# Mutational analysis of a minibinder for acyl-protein thioesterase 1

The target was acyl-protein thioesterase 1 from Dothideomycetes. Its binding site comprised a β-strand available for backbone pairing, flanked by hydrophobic helix faces and by loops.

Target sequence: MDARQNAWYIPSSLTPAPAGRPELAPEEDEEGLRKSVKYVESLIDDLTTRGIPPNRIVLGGFSQGCALALLTELTSRHSGKLAGIVGLMGYLPLPETIQKLRTEGGLPHVVGHVPMFLARGVSDRLIPRSKWVEGLNKLKELGVDDGALEIKEYEGLAHALSPAVLQDLSKWLKRVVPKLED

Starting minibinder, 65 residues: SSSERFIRFLARLVRLYNDDEDDEVDIVVDDDKVTLKFSSGVPVKLYKIPGNDDVGYAFLFIIPN

Predicted starting complex, target first:
Amino acid sequence: MDARQNAWYIPSSLTPAPAGRPELAPEEDEEGLRKSVKYVESLIDDLTTRGIPPNRIVLGGFSQGCALALLTELTSRHSGKLAGIVGLMGYLPLPETIQKLRTEGGLPHVVGHVPMFLARGVSDRLIPRSKWVEGLNKLKELGVDDGALEIKEYEGLAHALSPAVLQDLSKWLKRVVPKLED
Amino acid sequence: SSSERFIRFLARLVRLYNDDEDDEVDIVVDDDKVTLKFSSGVPVKLYKIPGNDDVGYAFLFIIPN
Repeated sequence: MDARQNAWYIPSSLTPAPAGRPELAPEEDEEGLRKSVKYVESLIDDLTTRGIPPNRIVLGGFSQGCALALLTELTSRHSGKLAGIVGLMGYLPLPETIQKLRTEGGLPHVVGHVPMFLARGVSDRLIPRSKWVEGLNKLKELGVDDGALEIKEYEGLAHALSPAVLQDLSKWLKRVVPKLED
Repeated sequence: SSSERFIRFLARLVRLYNDDEDDEVDIVVDDDKVTLKFSSGVPVKLYKIPGNDDVGYAFLFIIPN
């Protein structure tokens, strides 16, 4: 099977655990997620080997691609080195596992300044807002600098993209990866 | 399709980034990657990461020095 047609991980229920009962959260496909992170890591390795500086690369994703992009940033050997991360209409996977994965990978305990553009449609019924908020809280708990986060929620938007997202994202890109003068 | 819609979104993103709304795009499939190449020759690369388009999309946005 062509890798371009395979799912990155097996999705699980996004129903949040009851308050104070994190052990009741649905189990996620850690093996699939980690394998997919290694794949994306290798794509970035190819670019850097060809001379592209990591701080000129933005990794982004929509839906499951958002989960993959965030996990790659937080757990791969490129953590803290990319120009920024784009997370659209998704969530942070493995929130209670990320710190362990960072330690296993020899990454700093505190994530630090990682520019991120994080967007959600207010009417998105596939990714519950509670799961989105859980992810945002975990990013701050992991030490992502608040000044690095551009967090947007779009009224009237569901699990989809819009011109408003496009315009905001393009402005963000110009800041984190400025065009070079000819 | 959802794949086609996302590729159009990414093309529009590059056009806005470069302030060139008329830039034409060609979709190039090479190895494992779907690459968007713009007729202007602007040094912006956009690689769509392979995956199942029914569940989501991932991409690399690259501006070489």

All structures and binding effects described here were computed, and none was measured.

In the starting model, the binder's fourth strand and the residue following it (57–63) paired with target Arg56 to Phe62, while its first helix lay against the target helix bearing Leu166, Leu169 and Leu173. Each candidate was made from the best design so far, the incumbent, and compared with it.

## 1. Lysine 45 to tyrosine and phenylalanine 61 to isoleucine

This pair of mutations was predicted to improve binding and gave a new incumbent. On the binder's fourth strand, Ile61 kept the backbone hydrogen bond to target Val58 and the contact with target Leu173, and added packing against Val58. Position 45, on the third strand, made no steady contact in either form. The strand preference of a β-branched side chain may have helped, but neither mutation was tested alone.

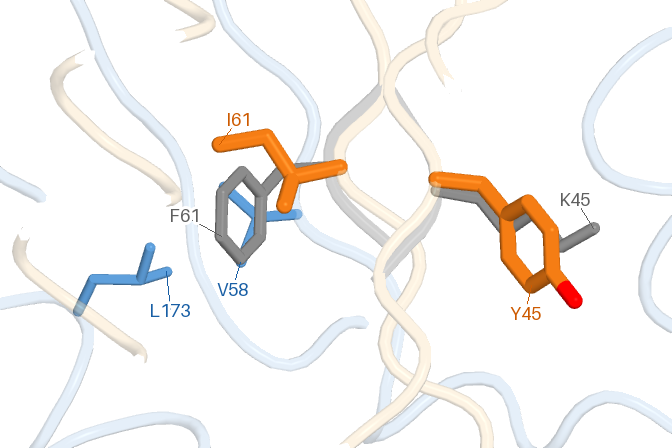
Phenylalanine 61 to isoleucine and lysine 45 to tyrosine, with old side chains in gray, new ones in orange, and target Val58 and Leu173 in blue. Throughout, dashed lines are the polar contacts of just the one model drawn; a bond that most other predictions lack is treated as absent in the text.

## 2. Phenylalanine 59 to asparagine and proline 64 to valine

The modelled interface deteriorated, and the incumbent was retained. Binder Phe59, in the middle of the pairing strand, had covered target Gly60, Gly61 and Val86. In a shifted pose, Asn59 instead touched target Phe62, which replaced Gly60 as its backbone partner. Val64, in the binder's tail, gained contacts with target Leu47 and Ile52, but these may have been too little to offset the lost ring.

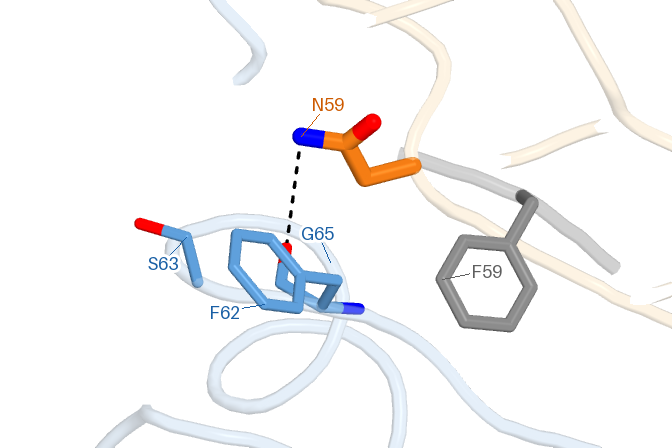
Phenylalanine 59 to asparagine near target Phe62, Ser63 and Gly65, with the old binder superposed on the new pose.

## 3. Asparagine 65 to arginine

Replacing the binder's last residue was predicted to be neutral, and the mutation was not kept. Asn65 had formed a backbone hydrogen bond to target Arg56, whereas Arg65 only grazed target Arg56 and Leu180. That terminal bond therefore seemed to contribute little.

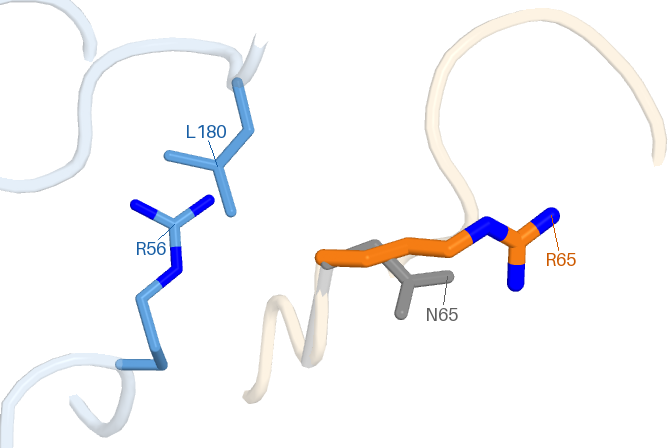
Asparagine 65 to arginine, with target Arg56 and Leu180.

## 4. Tyrosine 47 to asparagine and asparagine 65 to phenylalanine

The predicted effect was negative, so both mutations were dropped. Tyr47, on the binder's third strand, had no steady contact in the incumbent, and Asn47 merely brushed target Trp8, Tyr39 and Leu43. Binder Phe65 gave up the bond to target Arg56. Elsewhere, binder Pro50 lost its hydrogen bond to target Trp8, and packing on target Val58 and Phe62 by the fourth strand was lost. Asparagine's poor strand propensity could have unsettled the sheet, although its role was not isolated.

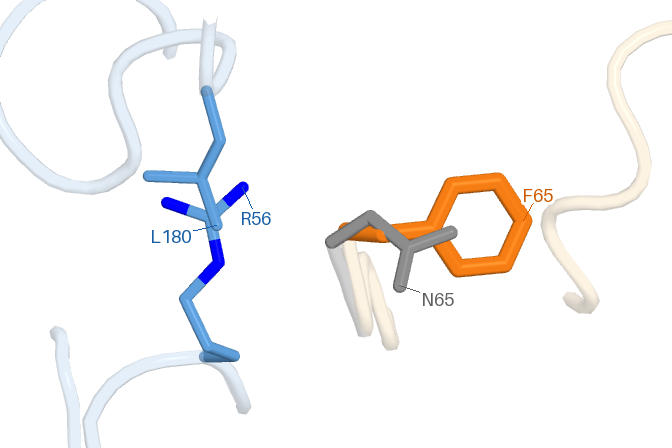
Asparagine 65 to phenylalanine, with target Arg56 and Leu180.

## 5. Valine 29 to glutamate and isoleucine 61 to phenylalanine

Together these mutations were predicted to be deleterious, and the incumbent stood. Restoring binder Phe61 preserved the backbone bond to target Val58 and the contact with target Leu173, but removed the packing against Val58. This agreed with candidate 1 in suggesting a preference for isoleucine. However, binder Glu29 might have destabilized the first strand, even though neither it nor valine steadily touched the target.

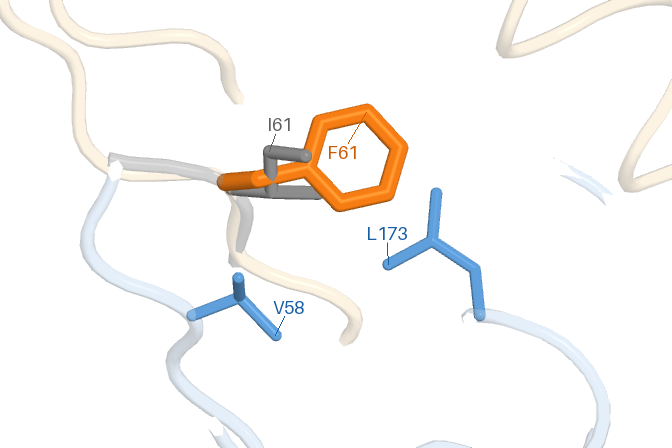
Isoleucine 61 to phenylalanine, with target Val58 and Leu173.

## 6. Phenylalanine 9 to aspartate and phenylalanine 59 to asparagine

The combination was predicted to impair binding and was discarded. On the binder's helix, Asp9 still touched target Leu161 and Leu166 but no longer reached Leu169. The pose shifted, and binder Asn59 hydrogen-bonded to the backbone of target Gly60 and Gly65 and touched Leu68, leaving Gly61 and Val86. Placing a charge among leucines and removing the strand's central ring were both plausible costs.

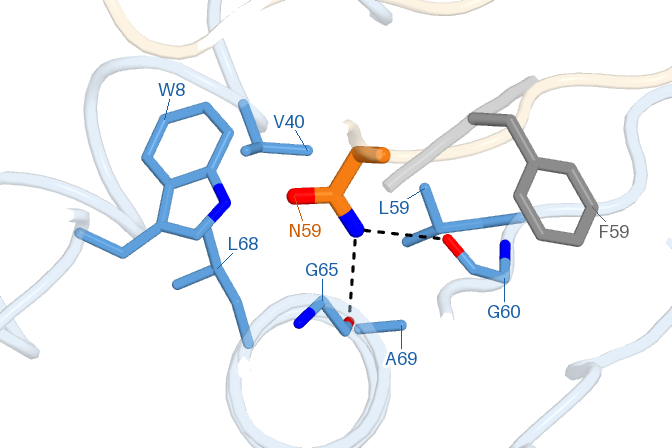
Phenylalanine 59 to asparagine, with target Trp8, Val40, Leu59, Gly60, Gly65, Leu68 and Ala69.

## 7. Isoleucine 49 to tyrosine

This loop mutation was predicted to be harmless, but it did not displace the incumbent. Binder Ile49 had rested against target Tyr39, Val40 and Leu43. Tyr49 lay instead along target Gln5 to Trp8 and hydrogen-bonded to the Gln5 backbone. Hydrogen bonds from binder Pro50 and Val55 to target Trp8 and Ser63 were lost, so gains and losses may have cancelled.

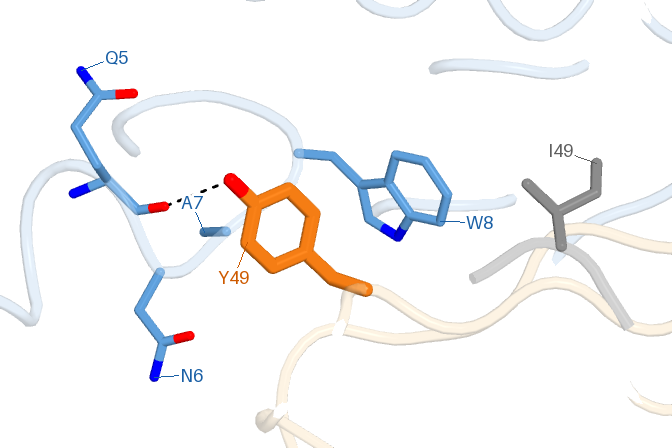
Isoleucine 49 to tyrosine near target Gln5, Asn6, Ala7 and Trp8, with the old binder superposed on the new pose.

## 8. Isoleucine 62 to lysine

Lysine at this fourth-strand position was predicted to be harmful and was rejected. Binder Ile62 had packed against target Leu47 and Ile52, of which Lys62 retained only Ile52. Binder Ile49 also left target Tyr39, Val40 and Leu43. A flexible, charged side chain probably suited this nonpolar patch less well than a branched hydrocarbon.

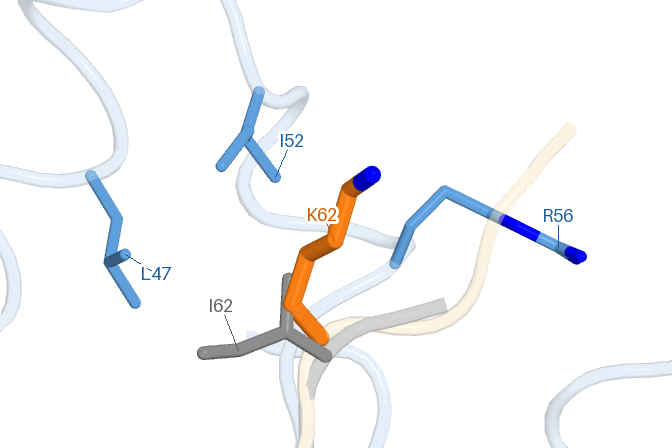
Isoleucine 62 to lysine, with target Leu47, Ile52 and Arg56.

## 9. Alanine 58 to leucine

The modelled interface improved, and this candidate became the incumbent. Ala58, on the binder's fourth strand, had packed only against target Trp8. Leu58 reached into a pocket formed by target Val40, Leu59, Gly65, Leu68 and Ala69. Binder Phe6 and Phe9 also gained contacts with target Phe62 and Val165, respectively. Filling the pocket apparently outweighed the departure of binder Ile49 from target Tyr39, Val40 and Leu43.

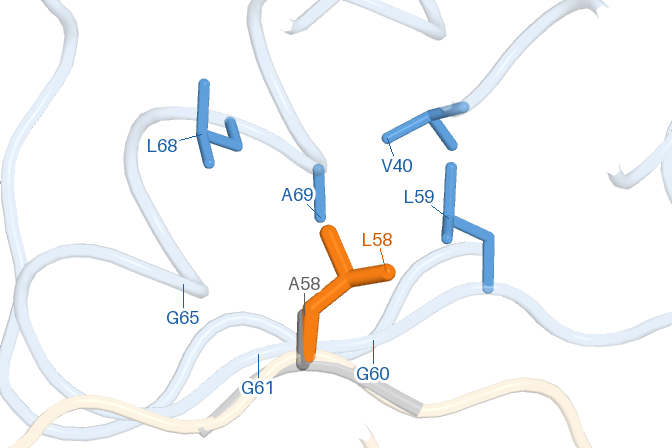
Alanine 58 to leucine, with target Val40, Leu59, Gly60, Gly61, Gly65, Leu68 and Ala69.

## 10. Alanine 11 to valine and tyrosine 57 to phenylalanine

The predicted effect was positive, and both mutations were carried forward. Like tyrosine, binder Phe57 paired with the backbone of target Phe62 and packed against that residue. Position 11, in the binder's helix, had no steady contact before or after, although binder Phe6 newly reached target Leu88. Removing a hydroxyl can ease burial, but the contacts did not explain the gain or assign it to either mutation.

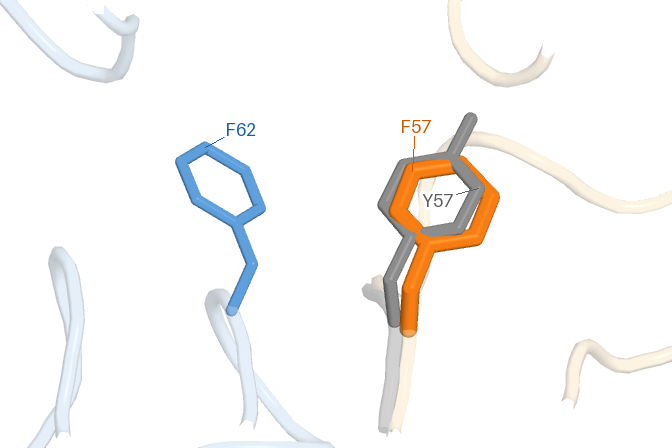
Tyrosine 57 to phenylalanine, with target Phe62.

## 11. Phenylalanine 6 to methionine

Methionine was predicted to be neutral here, leaving the incumbent in place. In the binder's helix, Phe6 had touched target Phe62, Leu88 and Leu161, and Met6 kept all but Leu88. A flexible hydrophobic side chain thus seemed an adequate substitute for the ring.

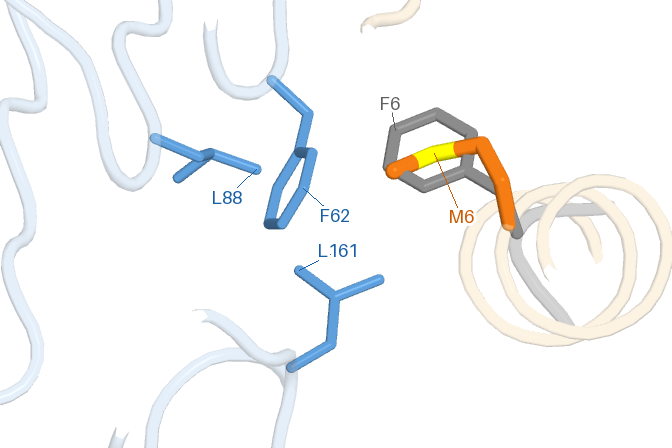
Phenylalanine 6 to methionine, with target Phe62, Leu88 and Leu161.

## 12. Phenylalanine 59 to serine and proline 64 to glutamine

These mutations were predicted to be strongly deleterious and were not kept. Binder Ser59 maintained the backbone bond to target Gly60 but lost all packing against Gly60, Gly61 and Val86. Binder Gln64 lost proline's backbone bond to target Arg56 and only skimmed target Ile52 and Leu180. Because glycines lack side chains, the target strand probably needed a large group to cover it, although the tail mutation may have shared in the loss.

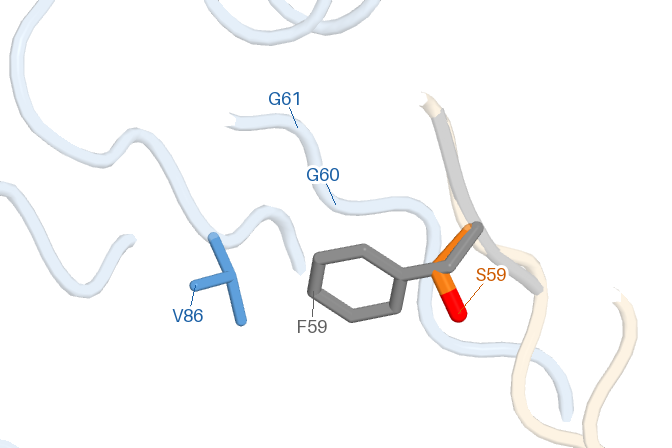
Phenylalanine 59 to serine, with target Gly60, Gly61 and Val86.

## 13. Phenylalanine 6 to methionine and glycine 56 to serine

Predicted binding was essentially unchanged, and the incumbent remained. Binder Met6 again lacked the contact with target Leu88. In the loop before the binder's fourth strand, Ser56 exchanged glycine's backbone bond to target Trp8 for packing and hydrogen bonds with target Gln64. Loop contacts with target Asn6 and Ala7 were lost, perhaps offsetting this gain.

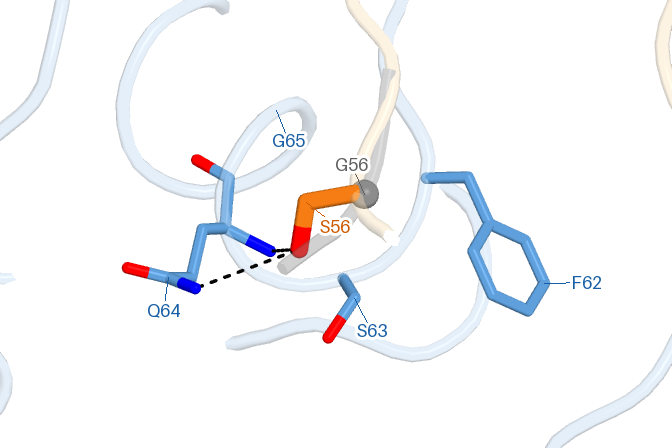
Glycine 56 to serine, with target Phe62, Ser63, Gln64 and Gly65.

## 14. Tyrosine 47 to isoleucine

The mutation was predicted to impair binding, so tyrosine was retained. In this incumbent, binder Tyr47 packed against target Trp8 and Leu43, and Ile47 did likewise. Direct contacts therefore did not explain the result. The cost may have been indirect, since binder Ile49 moved from target Asn6 and Ala7 to Gln64, and binder Phe6 lost target Leu88.

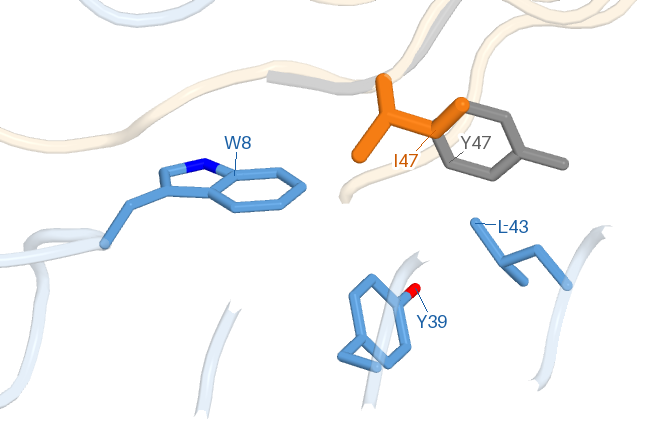
Tyrosine 47 to isoleucine, with target Trp8, Tyr39 and Leu43.

## 15. Glycine 56 to serine

On its own, this mutation was predicted to be neutral and was not adopted. Binder Ser56 hydrogen-bonded to target Ser63 and the Gln64 backbone, replacing the bond to target Trp8, while binder Ile49 lost target Asn6 and Ala7. As in candidate 13, the new polar contacts appeared only to compensate for those lost.

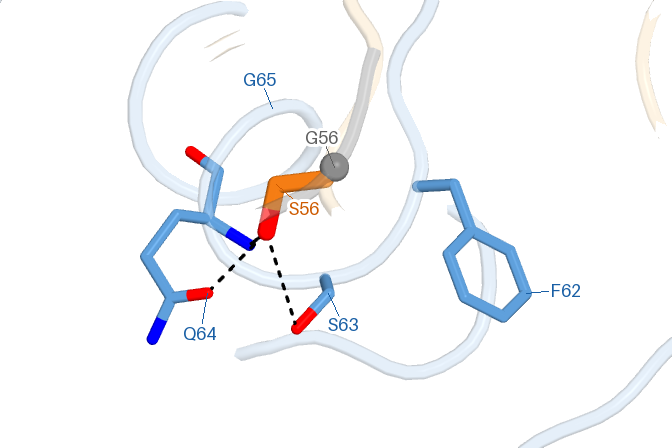
Glycine 56 to serine, shown beside target Phe62, Ser63, Gln64 and Gly65.

## 16. Isoleucine 61 to threonine and isoleucine 63 to glutamine

With these mutations the modelled interface deteriorated, and the incumbent was kept. Both binder residues retained their backbone bonds, to target Val58 and Arg56 respectively, and Thr61 added packing against Val58. Binder Gln63 still touched target Val177 but stopped packing against Arg56, which also lost its bond from binder Pro64. Polar groups in a largely hydrophobic setting were a likely cause, though their separate effects were unresolved.

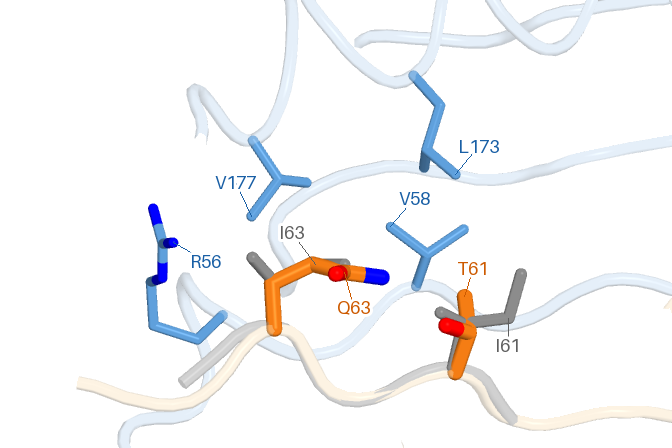
Isoleucine 63 to glutamine and isoleucine 61 to threonine, with target Arg56, Val58, Leu173 and Val177.

## Final design and preferences of the site

The best design was candidate 10, which carried Val11, Tyr45, Phe57, Leu58 and Ile61. It was predicted to bind far better than the starting design, and its interface was modelled with confidence.

Final sequence: SSSERFIRFLVRLVRLYNDDEDDEVDIVVDDDKVTLKFSSGVPVYLYKIPGNDDVGFLFLIIIPN

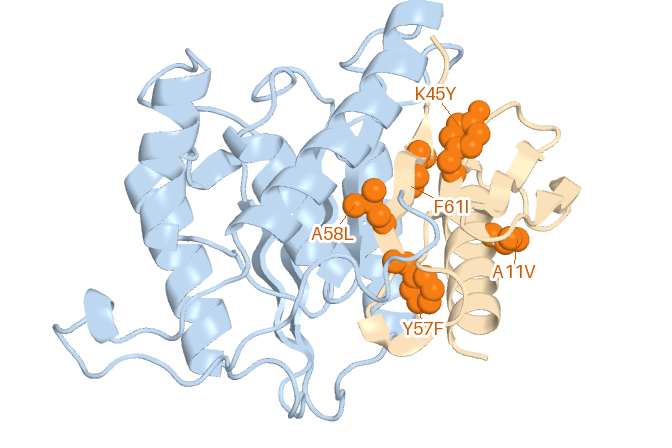
The final complex, with the target in pale blue, the binder in pale orange, and side chains that differ from the start as orange spheres.

The predictions favored a binder strand that paired with target Arg56 to Phe62 and carried hydrophobic side chains on both faces. The clearest gain came from binder Leu58, in the pocket near target Val40 and Ala69. Binder Ile62 suited target Leu47 and Ile52. Evidence from paired mutations also supported phenylalanine at binder position 59, over the target's glycines, isoleucine at 61 and 63, and possibly phenylalanine at 57.

On the binder's helix, Phe9, Leu13, Leu16 and Tyr17 covered the target's leucine-rich helix, and nearby binder Asp19 formed a salt bridge with target Lys174. Of these, only position 9 was varied. Binder position 6 accepted phenylalanine or methionine, and position 47 favored tyrosine over isoleucine. New hydrogen bonds from binder positions 49 and 56 brought no predicted gain. Above all, the predictions favored avoiding polar or charged side chains at binder positions 9, 59 and 61–63, even where backbone pairing survived.